One glutamate on the target, a lasso peptide biosynthesis B2 protein from Sphingomicrobium, meets three side chains of the starting nanobody at once. Everything said here about structures and binding comes from computed predictions, with nothing measured.

Target sequence: MSKRPGPLLLAETFGDLVAASLALRLRSFEAIVSGRDAPANLPQVAPHDAVMLERALKAWNRRLPWRTLCFEQGLAAERWLRRRGLASRLHYGAAGRGEGPVAHVWVTSGTVPVVGCEQAGEFVELAQFPHAEAPQSREN

Starting nanobody: QVQLQESGGGLVQPGGSLRLSCAASGTTIEYHRVGWYRQAPGKERELVASIRFEDDIDYAESVEGRFTISRDNVKNTLYLQMNSLKPEDTAMYYCRDFFHGSWGQGTQVTVSS

Predicted starting complex, target first:
Amino acid sequence: MSKRPGPLLLAETFGDLVAASLALRLRSFEAIVSGRDAPANLPQVAPHDAVMLERALKAWNRRLPWRTLCFEQGLAAERWLRRRGLASRLHYGAAGRGEGPVAHVWVTSGTVPVVGCEQAGEFVELAQFPHAEAPQSREN
Amino acid sequence: QVQLQESGGGLVQPGGSLRLSCAASGTTIEYHRVGWYRQAPGKERELVASIRFEDDIDYAESVEGRFTISRDNVKNTLYLQMNSLKPEDTAMYYCRDFFHGSWGQGTQVTVSS
Repeated sequence: MSKRPGPLLLAETFGDLVAASLALRLRSFEAIVSGRDAPANLPQVAPHDAVMLERALKAWNRRLPWRTLCFEQGLAAERWLRRRGLASRLHYGAAGRGEGPVAHVWVTSGTVPVVGCEQAGEFVELAQFPHAEAPQSREN
Repeated sequence: QVQLQESGGGLVQPGGSLRLSCAASGTTIEYHRVGWYRQAPGKERELVASIRFEDDIDYAESVEGRFTISRDNVKNTLYLQMNSLKPEDTAMYYCRDFFHGSWGQGTQVTVSS
């Protein structure tokens, strides 16, 4: 089984990273993700494809000197998944790190981890996009 | 709820072998990073070995060639085969699921003549 992303995947992920970087220059992260809506019951990405996608995004990140890592990586992964009609959920969280809070973004496709998930357990999740609906207590 | 249960620790002479097991529930260990840490008295926990999807394995330099990490995806169980044990391998050994940030309770390994 191949351990390296192919040329098509590298080309696609380059475009996805450029698009994500441009979007973040033109709009806030909140504005970009707040309008997320996805059809129910989309299939999840195959686990091998998720590994290849993450490897491709990381390979570009080592070669592109202009940006922070997790926000662009997350948006690029989401773009790739959405283009293929696959489930995507972007998670945003925070943790204390000695000198102050640190933010992290990670992406899942159903139960399949896609990017940033190896660090997810170190963070308290603050939001998901599309928004997760949680039961609320309400006064009537 | 994620639960990780380590077993297989014990007392062994230098040069001996042990096999640690970590039975997992509430998580599927096949697709994300899982691994073994150890903590000797007065020291911080350190990563010993980890395994990712498709058997992408990392070892600490101090154990490479002596320890072998593996897993059984059907039993949802992580293993650490420890050979050629040395007194400096004496520690509490912990299993970790990196996605959930979960730890087991640990199993003691003691290497003493």

Residues are numbered sequentially along each chain. That glutamate is E118, which forms salt bridges with the binder's R33 and R52 and lies against its F98. Each variant below changes the binder and is compared with the working design, the best so far.

In CDR3, F99 rests on the target's T108, C117 and A120, with a backbone hydrogen bond to G121. Do you think F99Y pushes affinity up or down? Up, the prediction says, so it joins the working design. Tyrosine keeps those contacts and adds the target's W106 and R138, probably through its longer reach. The binder's F98 also gains a backbone hydrogen bond to G121.

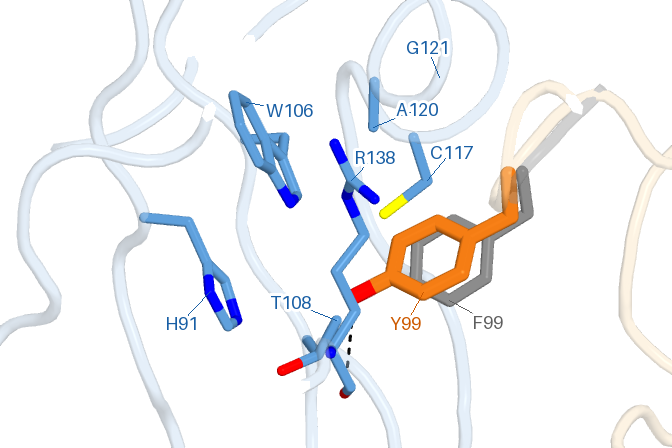
F99Y beside the target's W106, T108, C117, A120 and R138, with the old side chain gray, the new one orange and target residues blue. Dashes in these pictures mark polar contacts in a single prediction; some don't hold up in repeat predictions, and the text doesn't count them.

R96, also in CDR3, only grazes the target's E122. Does R96G sacrifice binding strength? Yes, predicted strength falls, and no reliable pose emerges. So faint a contact hardly explains this; arginine may support the loop's shape, which flexible glycine would loosen.

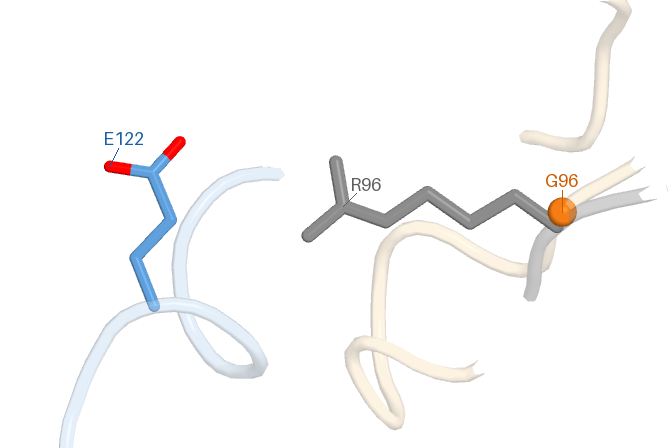
R96G near the target's E122.

H32, in CDR1, leans on the target's P113. Would you expect H32Y to destabilise the complex? No, modelled stability stays about the same. Tyrosine keeps P113 and hydrogen-bonds to the target's T111 backbone, without apparent benefit. The working design retains histidine.

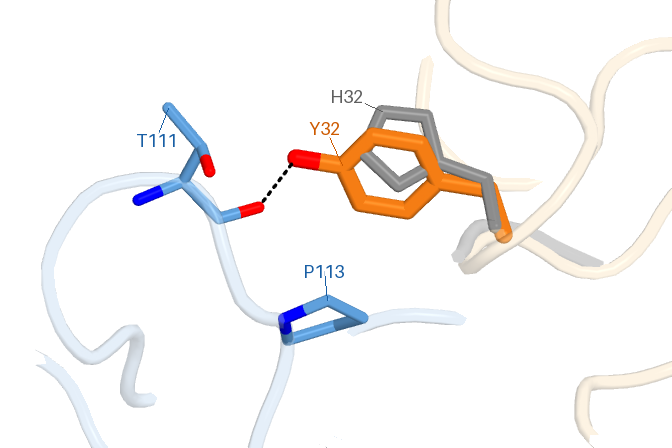
H32Y with the target's T111 and P113.

F53, in CDR2, covers the target's P47, H48 and V51. Which way does F53Q move affinity? Down, in the prediction. Glutamine holds only V51, and a polar amide probably suits this largely hydrophobic patch poorly. The neighbours shift too: the binder's R52 loses its salt bridge and its E54 leaves H48, while its D55 gains contacts with the target's K3 and R55.

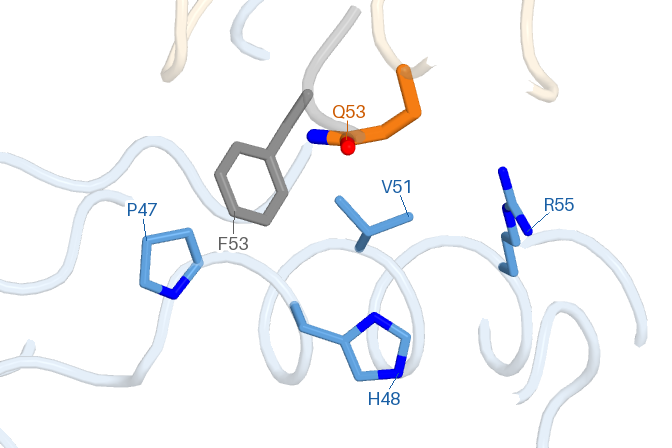
F53Q among the target's P47, H48, V51 and R55.

Does F53D, replacing the same ring over the target's P47, H48 and V51, cost binding strength? Yes, it is predicted to, and the binder's placement becomes uncertain. Aspartate is short and charged, so it would likely give up water without covering the patch.

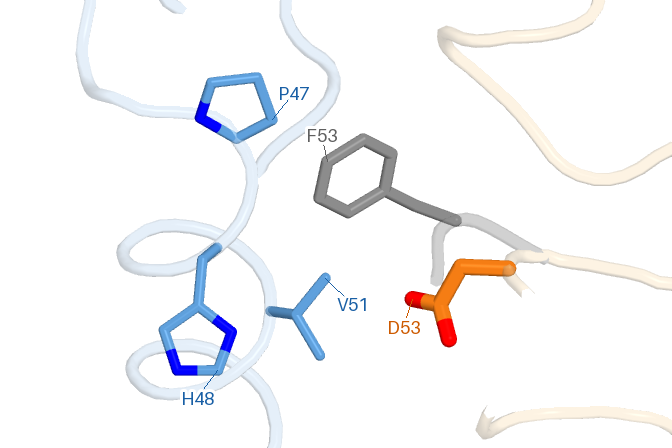
F53D laid onto the earlier design's pose, by the target's P47, H48 and V51.

Back at H32 and its contact with the target's P113, would H32W destabilise the complex? Yes, the modelled complex is less stable. Yet tryptophan touches the target's T111, P113 and C117, and the binder's Y31 gains V112. These contacts do not explain the loss, though the double ring may be too bulky where a single ring fits.

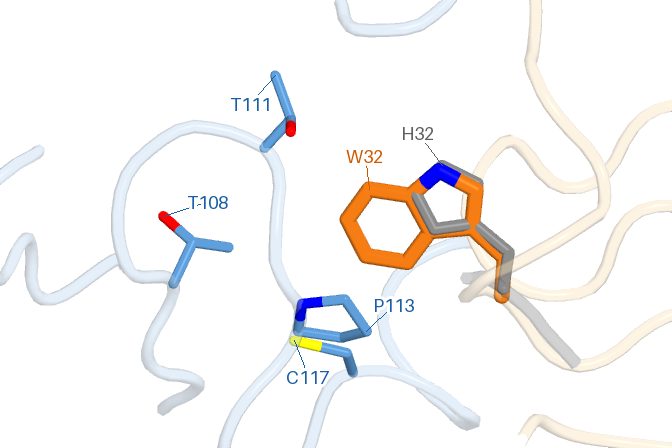
H32W with the target's T111, P113 and C117.

R52 pairs with the target's E118, while F53 lies on P47, H48 and V51. Do R52Q and F53Y together raise or lower affinity? They lower it sharply in the prediction, leaving no dependable pose. Glutamine removes a positive charge and tyrosine brings a hydroxyl to a hydrophobic patch; either or both could be responsible.

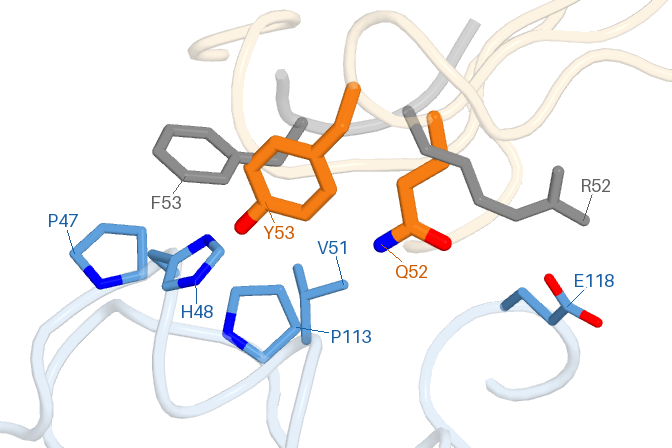
R52Q and F53Y near the target's P47, H48, V51 and E118.

Y31, in CDR1, sits against the target's P47 and P113. Does Y31N give up binding strength? Yes, a great deal by computation, and the binder cannot be placed with confidence. Aromatic rings stack well on prolines, and small, polar asparagine probably cannot span the two.

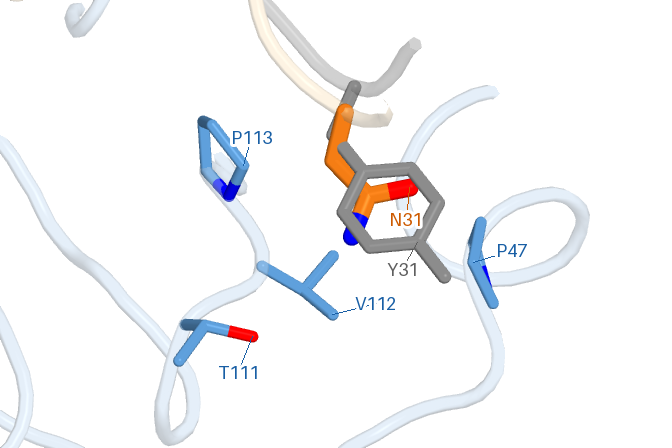
Y31N beside the target's P47, T111, V112 and P113.

R96 brushes the target's E122, and F98 rests on E118 while bonding to the G121 backbone. Would you expect R96S with F98E to destabilise the complex? Yes, severe destabilisation is predicted, with no trustworthy pose. Removing a positive charge and adding a negative one near two target glutamates plausibly causes repulsion, although the substitutions cannot be judged separately.

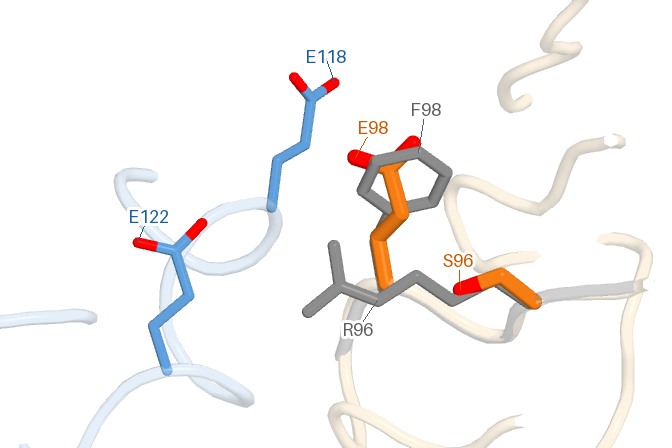
R96S and F98E laid onto the earlier design's pose, near the target's E118 and E122.

R96 and G101 in CDR3 make only glancing contact, with the target's E122 and G121 respectively. What is your guess for affinity with R96H and G101N, up or down? Down, by prediction, and the pose is again unreliable. The loss may reflect the missing arginine, a need for glycine's flexibility at 101, or both.

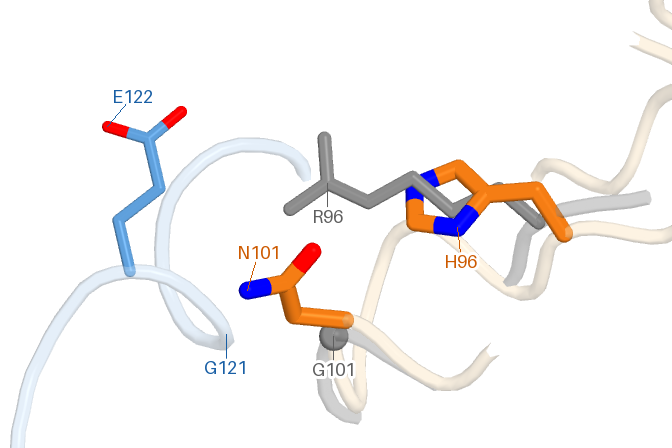
R96H and G101N near the target's G121 and E122.

R52 lies along the target's E118 and forms a salt bridge with it. Does R52K sacrifice binding strength? No, predicted strength improves, and the working design takes the lysine. It keeps E118 and adds a salt bridge to the target's E54, so its flexible chain apparently sets one charge between two acids.

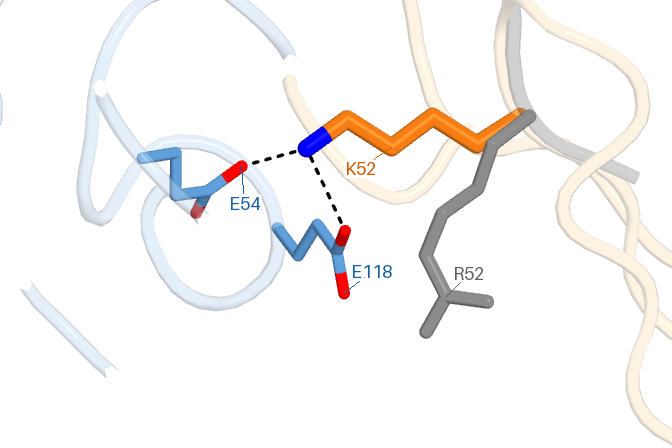
R52K with the target's E54 and E118.

Y99 now touches the target's W106, T108, C117 and A120, and its backbone bonds to G121. Would the reversion Y99F destabilise the complex? Yes, that is the predicted result. Phenylalanine loses W106, and the binder's K52 no longer lies closely against E118. Tyrosine's extra reach again seems useful.

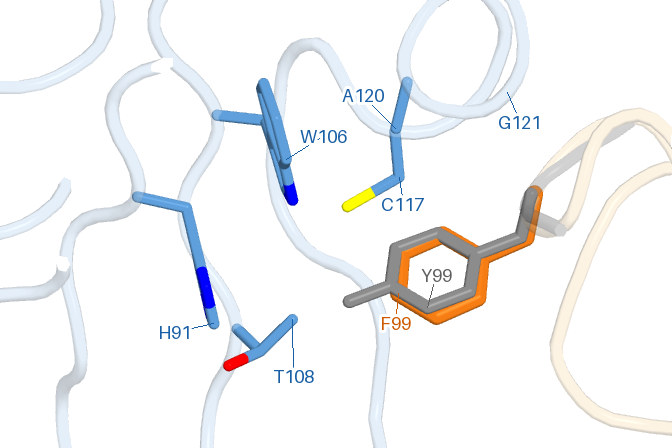
Y99F among the target's W106, T108, C117 and A120.

In the working design, F53 rests on the target's P47, and the binder's E54 touches and hydrogen-bonds to H48. Do F53L and E54G push affinity up or down? Far up, the prediction says, and both are carried forward. Leucine meets the target's P47, V51 and P113, the last of which the binder's H32 releases. Glycine just skims the target's K3, V51 and R55. Leucine may fit the patch better, or glycine may let the loop settle; neither can take the credit alone.

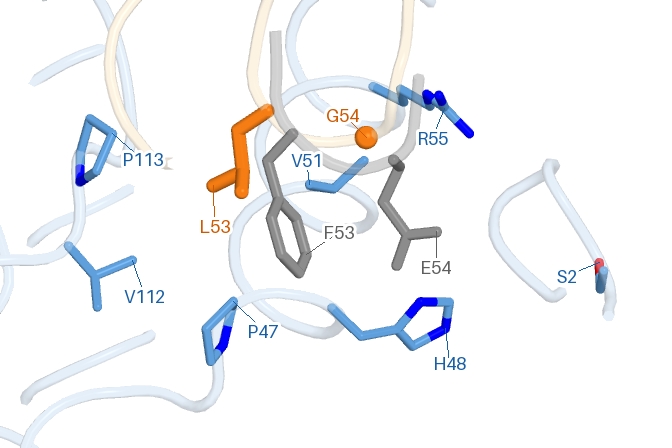
F53L and E54G with the target's P47, H48, V51, R55 and P113.

T27, in CDR1, has only a fleeting contact with the target's N140. Does T27S cost binding strength? Yes, computed strength drops. Serine has no lasting target contact, and the binder's L53 loses P113. Threonine's methyl group may help shape the loop, an indirect effect that the contacts cannot establish.

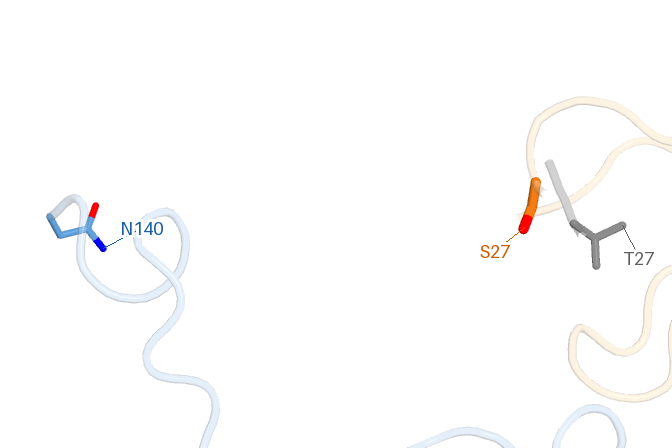
T27S near the target's N140.

G26 in CDR1 grazes the target's N140, while Y99 contacts W106, T108, C117, A120, R138 and the G121 backbone. Would you expect G26N with Y99F to destabilise the complex? Yes, predicted stability declines. Asparagine finds no stable partner, and phenylalanine keeps W106 this time but loses R138. The earlier reversion suggests Y99F contributes, while the effect of G26N remains unknown.

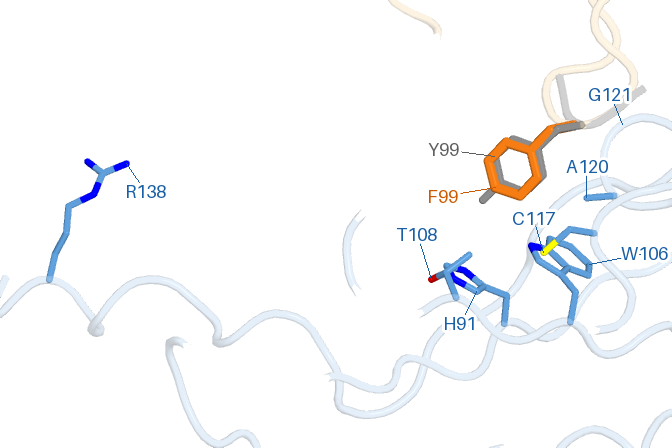
Y99F with the target's W106, T108, C117, A120 and R138.

R33, in CDR1, presses on the target's E118 and forms a salt bridge with it. Where would you say R33K sends affinity? Up, according to the prediction, so it enters the working design. Lysine makes the same contacts, while the binder's K52 eases away from close packing on E118. The contacts leave the gain unexplained, though a smaller charged tip may fit more easily here.

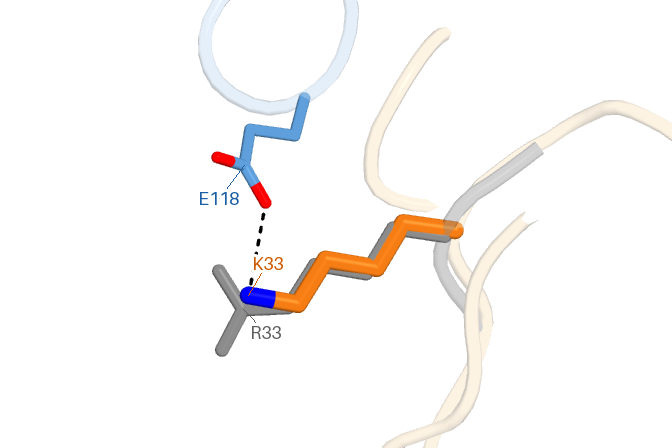
R33K with the target's E118.

L53 spans the target's P47, V51 and P113. Does L53V sacrifice binding strength? Yes, the predicted loss is large. Valine reaches only V51, while the binder's Y31 loses the target's V112 and its F98 loses E118. Hydrophobicity alone seems insufficient: the side chain also needs length.

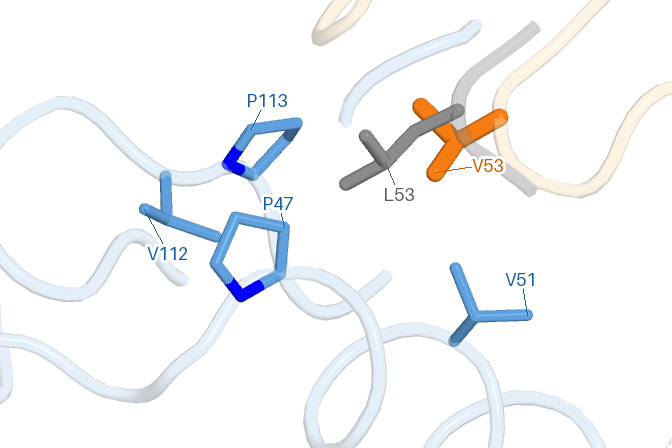
L53V among the target's P47, V51, V112 and P113.

The best design overall carries R33K, R52K, F53L, E54G and F99Y. It is predicted to bind far better than the starting nanobody, with a confidently modelled interface.

Final sequence: QVQLQESGGGLVQPGGSLRLSCAASGTTIEYHKVGWYRQAPGKERELVASIKLGDDIDYAESVEGRFTISRDNVKNTLYLQMNSLKPEDTAMYYCRDFYHGSWGQGTQVTVSS

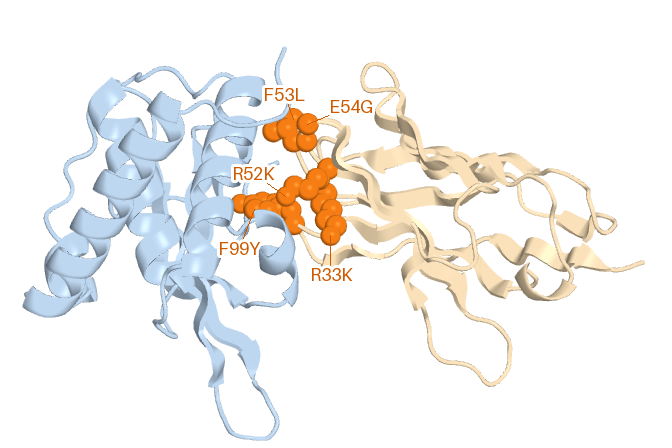
The whole final complex, with the target pale blue, the binder pale orange and side chains that differ from the start as orange spheres.

For this target, the predictions favor positive charge around E118, with lysine preferred to arginine at binder positions 33 and 52. K52 also pairs with the target's E54, and the binder's D56 with the target's R55. The patch around the target's P47, V51 and P113 favors an aromatic ring at 31 and a hydrophobic side chain with enough reach at 53, best seen as leucine alongside G54. In CDR3, F98 and Y99 both bond to the target's G121 backbone, and tyrosine at 99 extends toward W106 and R138.

The predictions argue against short or polar replacements at 53, asparagine at 31, tryptophan at 32 and, more tentatively, an acid at 98. They also favor keeping T27 and R96: both scarcely touch the target, yet every variant that replaces either is predicted to bind less well.